# Minibinder interface review: Hyperthermus butylicus QueE

A loop cysteine, the first of three closely spaced in the sequence, was the most distinctive residue of this site on 7-carboxy-7-deazaguanine synthase (QueE) from Hyperthermus butylicus. The surrounding surface consisted mostly of loops, mixing leucines and prolines with charged side chains.

Target sequence: MSRSARRKTSALNTVLRVVEVFASIQGEGPFTGTYSVFVRLAGCNLRCPFCDTRYAWSLEAGKPLGVEELVEEIARYEPSLVVITGGEPLLQRHPLNSLVEGLESLGLRVQLETNGILPAPARDEQLWRVYHVVSPKDVPVRVPGAKLHPSWVDYARATGRAWFKFLVANEQHVREVAEYVAKLGIPRSRVYIMPLTPEKLDMKELLELHSRIASLAVKWRLNFSPRLHLLVQLP

Starting minibinder, 95 residues: SDEFKKRFEEVVRKMEELIRRYEETGDEKYLEEALRLAEEAVRLARESGDPELISEALNLLAIALFLLYELTGDPSFLEEADRVLEEAMKIWEEH

This is the structural model for those sequences.
């Protein structure tokens, strides 16, 4: 009898589909400039036309890694911040909570990047205690199927651990963001506007765009996010 | 149109609740019911003829399929999730 097969029913609680792990600088949002390890999870629930990580859209792009193995790999970099990104990391929510638990047990600081379609963490999740940068895709450039889950606004208010980041190209986009965040009751202190960079800009054009969007951030009393990694030519 | 949208929103709310319960408990019955509701949302959206509702429903179905792939390891769920997301983008681009 040779049909003895072990079923891996719990693999979903302790295994993540990971596209890449690498060290760099967090170039965007409230932790800009921080020495970070990036963990890019596979799978996305959107197909954004302006996505710069399309290679992470399919879950098949990720390789299965055990959570404990991944924690050890991340720890060897001695990061000041662990950035969990992807695709959409919350598609792998159960093993993601296990990863966060492991990272927090080592005292590592964690930030999640999400498109905000899936709900914010519940109080009893490990994800409740980490930082979140939420990038809604329904404004200013609307992506089909994108809708910010309202729990993210409640979470941000309850915890102070969420910020909202929007790609903008011009003042009309900034106006749309300002109207959107006002309607949802998101305080300006939690809002970042960031340059929507076309695929191929030379450095002069990139700096000019940064200057224009930074000036708009001041004018509209919003926070400005660079794309610092592009300016300093890091991954 | 408004009646379809109201009914669609109720199905979506219930689906999201079931996914949350699945994530809290690990009980696969919640995910199986969430899949059924996602399929119902697609049917309602197609009956409405509203391309925005159709693309939204297809993205919801993709979420359920990704979770089923995560649970079962069966690559057919992943393949179907990719197909429905491609359909959602095509519908959006045409309208």
């Amino acid at each position: 009898m040779s049909r003895s097969a072990r079923r891996k029913t719990s693999a979903l609680n302790t295994v993540l589909r990971v596209v890449e792990v690498f060290a760099s600088i967090q170039g965007e949002g409230p932790f800009t400039g921080t020495y970070s390890v990036f963990v890019r999870l596979a799978g996305c629930n959107l197909r954004c036309p302006f996505c710069d990580t399309r290679y992470a859209w399919s879950l098949e792009a990720g390789k299965p890694l055990g959570v404990e193995e991944l924690v050890e790999e991340i720890a060897r970099y001695e990061p000041s911040l662990v950035v969990i990104t992807g695709g959409e990391p919350l598609l792998q929510r159960h093993p993601l909570n296990s990863l966060v638990e492991g990272l927090e047990s080592l005292g590592l600081r964690v930030q999640l990047e999400t498109n905000g379609i899936l709900p914010a963490p519940a109080r009893d999740e490990q994800l409740w205690r980490v930082y979140h940068v939420v990038s809604p895709k329904d404004v200013p450039v609307r992506v089909p199927g994108a809708k910010l889950h309202p729990s993210w606004v409640d979470y941000a208010r309850a915890t102070g651990r969420a910020w909202f980041k929007f790609l903008v190209a011009n003042e009309q986009h900034v106006r749309e963001v300002a109207e959107y965040v006002a309607k949802l009751g998101i305080p300006r202190s939690r809002v970042y506007i960031m340059p929507l960079t076309p695929e191929k800009l030379d450095m002069k054009e990139l700096l000019e765009l940064h200057s224009r969007i930074a000036s708009l951030a001041v004018k509209w009393r919003l926070n400005f996010s660079p794309r610092l990694h592009l300016l300093v030519q890091l991954p | 149109s408004d009646e379809f949208k109201k009914r669609f929103e109720e199905v979506v709310r219930k689906m999201e609740e079931l996914i949350r319960r699945y994530e809290e408990t690990g009980d696969e019955k919640y995910l199986e019911e969430a899949l059924r509701l996602a399929e119902e949302a697609v049917r309602l959206a197609r009956e409405s003829g509203d391309p925005e509702l159709i693309s939204e429903a297809l993205n919801l179905l993709a979420i359920a399929l990704f979770l089923l792939y995560e649970l079962t390891g069966d690559p057919s769920f992943l393949e179907e999730a990719d197909r429905v997301l491609e359909e959602a983008m095509k519908i959006w681009e045409e309208h």

Every structure and binding outcome here was computed, and nothing was measured. Each mutant was made from, and compared with, the current lead, meaning the best design up to that point.

## Binder helix 3 and target L59

The first swap was E70L, in helix 3 of a starting binder that the model could not place reliably on the target. Predicted affinity was far higher, and the mutant became the current lead. The new leucine rested against target L59. A glutamate is costly to bury beside a hydrophobic side chain, so leucine probably supplied an anchor that the acid could not.

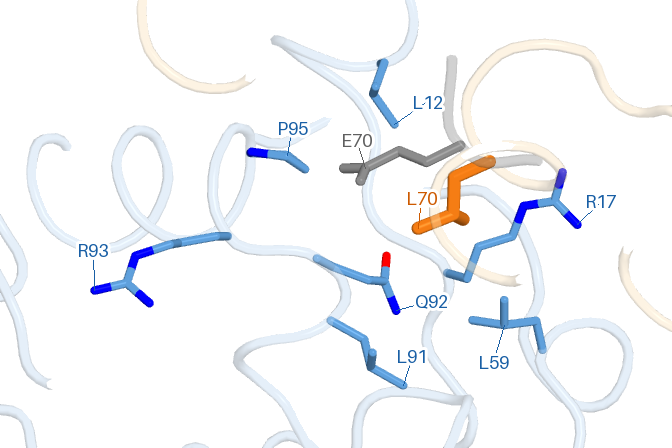
E70L, with the old side chain in gray, the new one in orange, and target residues including R17, L59 and L91 in blue. Only one of the repeated predictions is pictured each time, with dashes for its possible hydrogen bonds; only those that persist from model to model count as bonds in the text.

## Binder helix 4 and the target prolines

E24R/L68W/S76E/M89W changed three helices. Binder E24 had grazed target H94, M89 had lain against target R47 and P144, and L68 and S76 had no lasting partners. Predicted affinity was about the same, and the swaps were not kept. Binder R24 formed a salt bridge with target D124, W89 met target P49, V143 and P144, W68 brushed target R3, and E76 stayed free. The added contacts brought no evident net benefit.

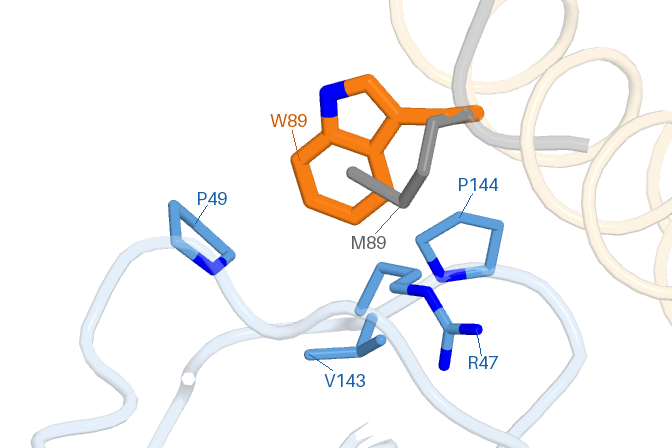
M89W beside target R47, P49, V143 and P144.

E23Y/M89W repeated the methionine swap and replaced binder E23, which had leaned on target R93 and made a backbone hydrogen bond with target H94. The pair was computed to be unfavorable and was dropped. Binder Y23 lay against target H94 and made its backbone hydrogen bond with target R7 instead, while W89 contacted target R47 and P49. Since M89W had been tolerated in other company, the tyrosine was the likelier cause, though it was not tested alone.

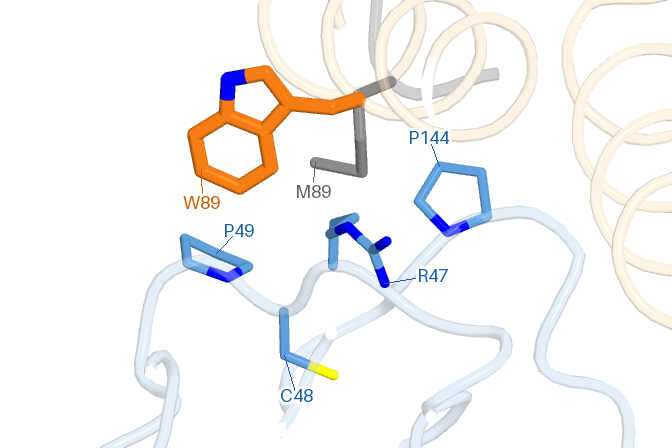
M89W with target R47, C48, P49 and P144.

## The target loops around L118, K147 and H149

In E16F/L78F, the binder gave up a glutamate hydrogen-bonded to target H149 and a leucine touching target L59 and E60. By the model, the mutant was about as likely to bind, so the current lead stayed. Binder F16 settled against target P119 and H149, but F78 reached only target E60, and binder I63 lost target L91. Gains and losses may have cancelled.

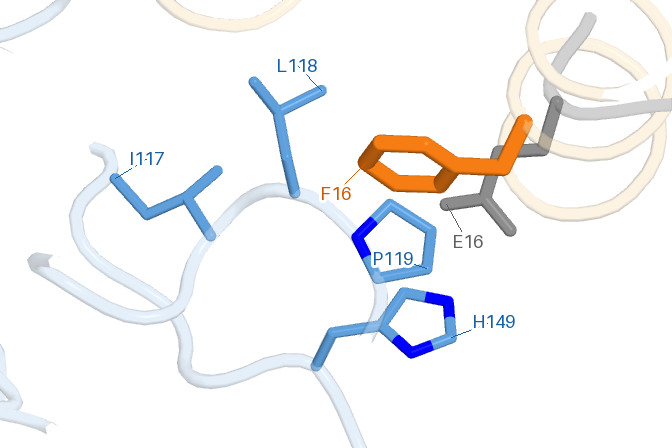
E16F near target I117, L118, P119 and H149.

E16L/L71K removed the same hydrogen-bonding glutamate, along with a binder leucine that had skimmed target L12. The swaps were computed to be roughly neutral and were set aside. Binder L16 made only glancing contact with target I117, L118 and H149, and K71 found no steady partner. The hydrogen bond from position 16 appeared dispensable.

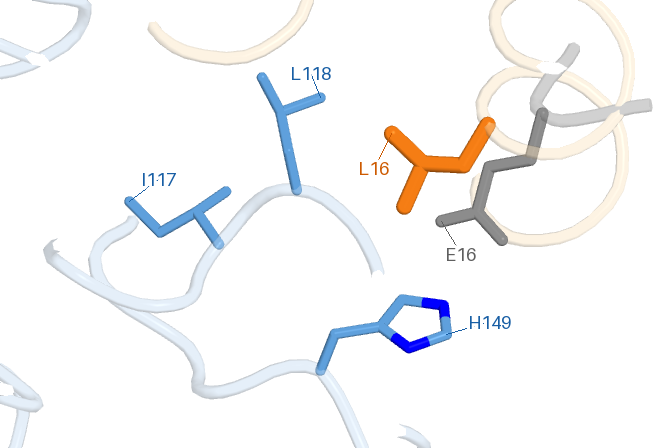
E16L alongside target I117, L118 and H149.

The single swap E56Y replaced a helix 3 glutamate in light contact with target G145 and K147. Predicted affinity hardly moved, leaving the current lead in place. The tyrosine lay along target K147, as aromatic rings often do with a lysine's carbon chain, but this seemed no more useful than a nearby opposite charge.

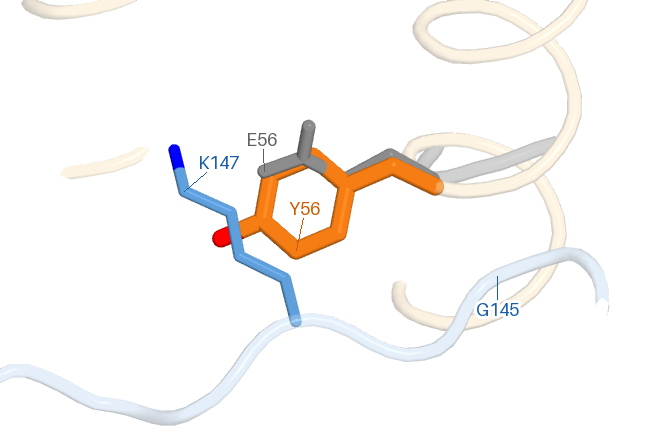
E56Y next to target G145 and K147.

## The center at target N45 and L91, and its flanks

Next came E16L/A62N/F66L/L68W/M89W. Binder F66 had covered target C44, N45, L59 and L91, E16 had bonded to target H149, and M89 had touched target R47 and P144. Binder A62 and L68 had made no steady contact. The combination was predicted to stabilize the complex, and all five swaps entered the current lead.

Binder L66 kept the two target leucines, while N62 lightly met target N45. Binder W89 sat against target P49 and P144, L16 grazed target L118 and H149, and W68 had no partner. Elsewhere, salt bridges appeared from binder R20 to target D124 and E125, and from binder E52 to target R142. A smaller residue at 66 may have let the helices seat better, but no single swap could be credited.

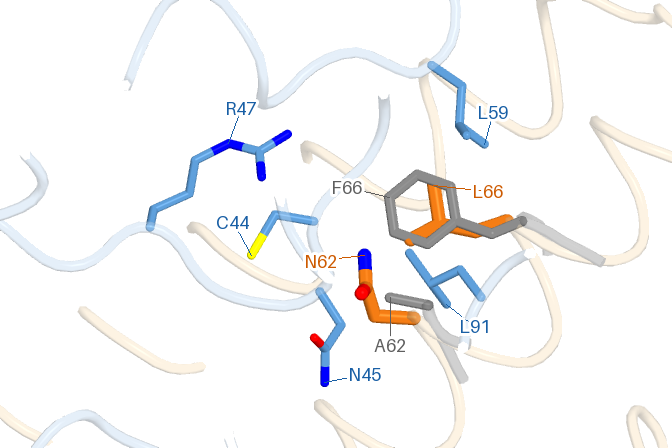
F66L/A62N among target C44, N45, R47, L59 and L91.

E56Q neutralized a binder glutamate that by then formed a salt bridge with target K147. It was predicted neither to stabilize nor to destabilize the complex, and was not adopted. The glutamine still rested on the lysine, although binder R20 lost its bridge to target E125. As with tyrosine, charge at 56 looked optional.

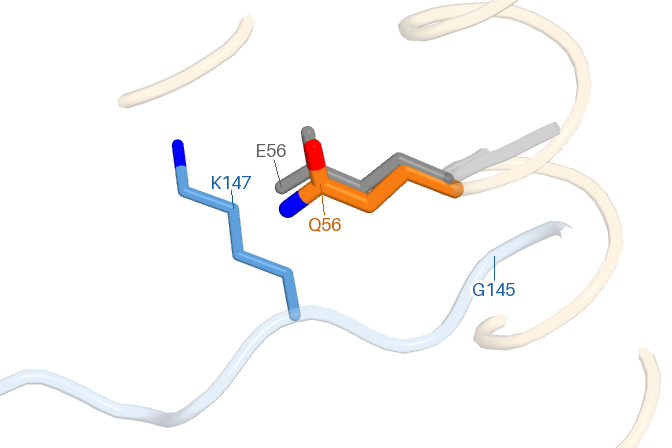
E56Q with target G145 and K147.

## The rim near target K8, R93 and D124

L71K/S76E/F77Y altered binder L71, which had contacted target K8, and two binder residues with no regular target contact. Predicted affinity was essentially unchanged, as was the current lead. None of the new side chains engaged the target, suggesting that the contact with target K8 was worth little.

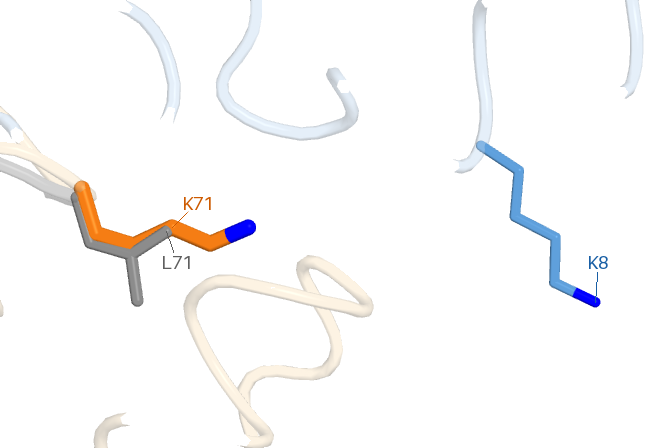
L71K and target K8.

E23N shortened the binder residue that lay against target R93 and shared a backbone hydrogen bond with target H94. The model found this mutant no more or less likely to bind, and it was not retained. Asparagine preserved both contacts. Salt bridges from binder R20 and E56 disappeared, while binder Y22 gained target L12 and W89 gained target R47, perhaps in compensation.

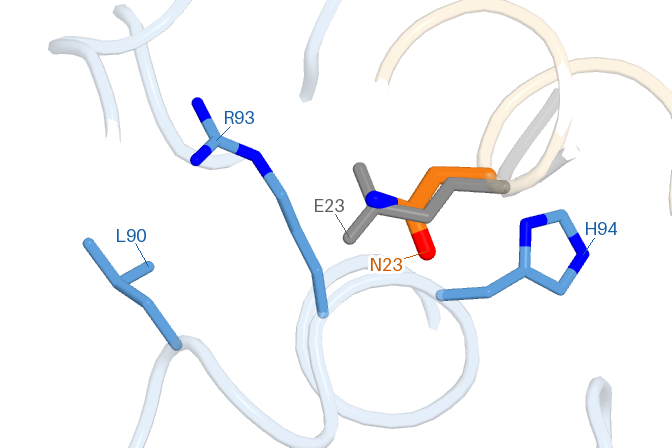
E23N beside target L90, R93 and H94.

R13E/E24R/E56Q/L71K/F77Y redistributed the binder's charges. Binder E24 had sat near the like-charged target D124, E56 had paired with target K147, and L71 had touched target K8. Binder R13 and F77 had been unengaged. Predicted affinity was slightly higher, and this mutant became the current lead.

Binder E13 hydrogen-bonded to target H149, R24 bridged to target D124, and Q56 stayed against target K147. Binder K71 and Y77 remained off the interface, and Y69 lost some packing with target E60. The new hydrogen bond and the switch from repulsion to attraction plausibly explained the small gain. Neither was isolated, however, and E24R had earlier been part of a neutral mutant.

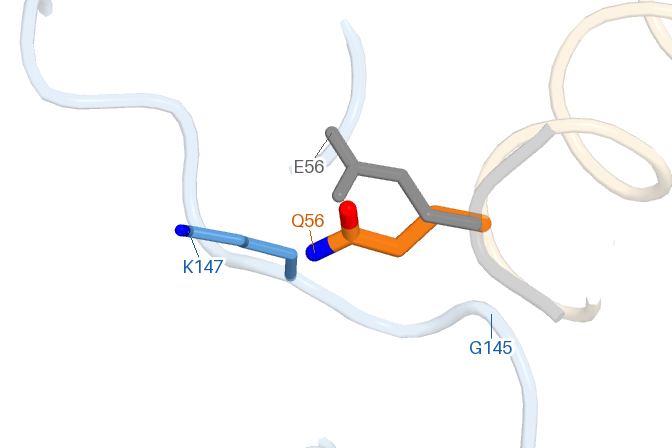
E56Q shown against target G145 and K147.

## Binder helices 1 and 3 over target L91 and L118

R20D/L66W replaced binder R20, which had formed a salt bridge with target E125 while lying near target R93, and binder L66, which had nestled against target L59 and L91. The mutant was far less likely to bind, by the model, and was discarded. Its placement was too uncertain for new contacts to be read. Aspartate may have been repelled by target D124 and E125, and tryptophan may have overfilled a space that had accepted phenylalanine and leucine. Either or both could have been responsible.

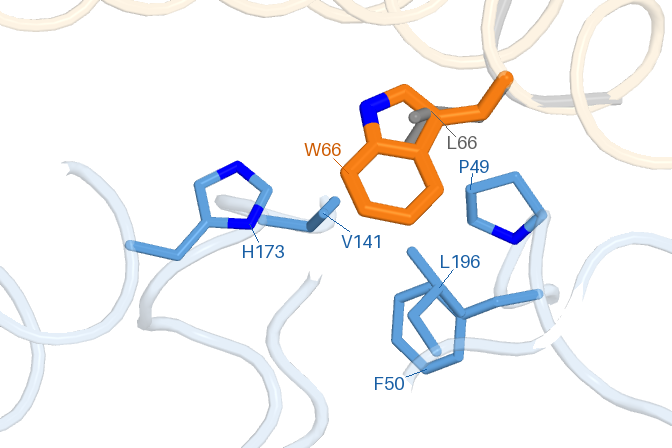
L66W, with the earlier binder overlaid on the mutant's pose, near target P49, F50, V141, H173 and L196.

I19F/L60M/S76E involved three binder residues without persistent target contacts. The computed effect was neutral, and the current lead stood. Binder F19 just reached target L118, M60 brushed target I117, and E76 again found no partner. Such marginal contacts were probably too slight to matter.

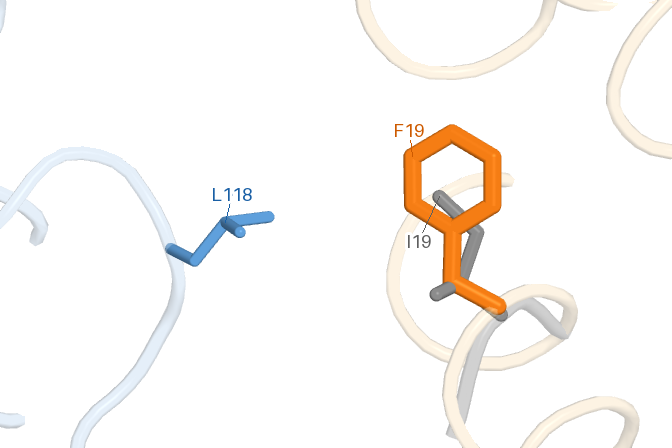
I19F near target L118.

E23Y/E52D/I63W changed three engaged positions. Binder E23 had held target R93 through packing and a salt bridge, and target H94 through a backbone hydrogen bond. Binder E52 had paired with target R142, and I63 had fitted among target N45, L91 and L118. The swaps were predicted to destabilize the complex greatly and were rejected.

The binder shifted on the target. Its W63 contacted target L91, R93 and L118 and hydrogen-bonded to the L91 backbone, Y23 moved to target L12, N13, H94 and P95, and D52 paired with target K147. Binder E13, R24 and S55 lost their respective links to target H149, D124 and P144. The bulky tryptophan may have displaced the helices, but E23Y had now appeared in two unfavorable mutants, so the cause remained unresolved.

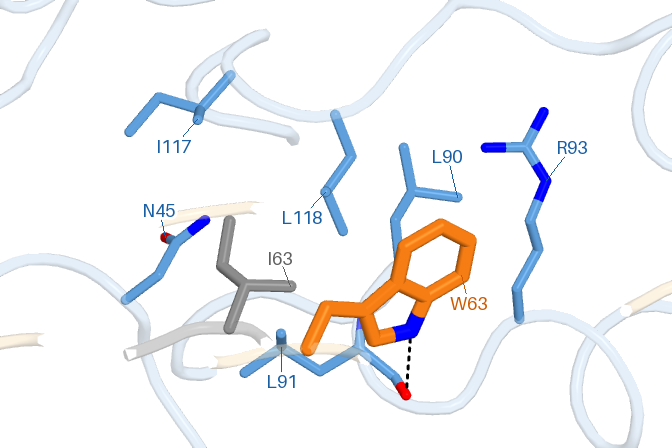
I63W among target N45, L90, L91, R93, I117 and L118.

## The whole interface

The best design carried R13E/E16L/E24R/E56Q/A62N/F66L/L68W/E70L/L71K/F77Y/M89W. Its predicted affinity was far higher than that of the starting binder, and its interface was modelled with confidence.

Final sequence: SDEFKKRFEEVVEKMLELIRRYERTGDEKYLEEALRLAEEAVRLARESGDPELISQALNLLNIALLLWYLKTGDPSYLEEADRVLEEAWKIWEEH

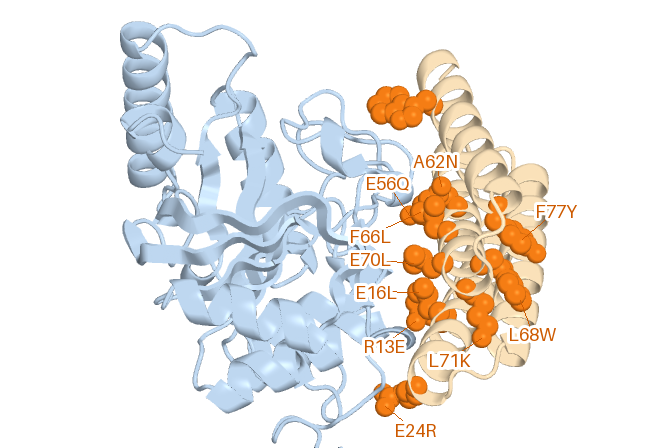
The final complex, with the target in pale blue, the binder in pale orange, and side chains that differ from the start as orange spheres.

The predictions favored a stripe of medium-sized aliphatic side chains on binder helix 3: L70 against target R17 and L59, L66 against target L59 and L91, and I63 against target N45, L91 and L118. Only leucine at 70 showed its benefit as a single swap. Hydrogen bonds flanked this stripe, from binder N59 to target N45 and from binder Y69 to target E60. On helix 4, binder D82 and L85 held target R47, while W89 and W92 covered the region around target P144, although tryptophan at 89 was never shown to help by itself.

At the rim, the predictions leaned toward complementary polar residues: arginines at binder 20 and 24 for target E125 and D124, and glutamates at binder 13 and 52 for target H149 and R142. Binder position 23 accepted glutamate or asparagine, and positions 16, 56, 71, 76 and 77 were permissive. The swaps to avoid, each seen only in combinations, were tryptophan at 63 or 66, tyrosine at 23, aspartate at 20 and possibly aspartate at 52.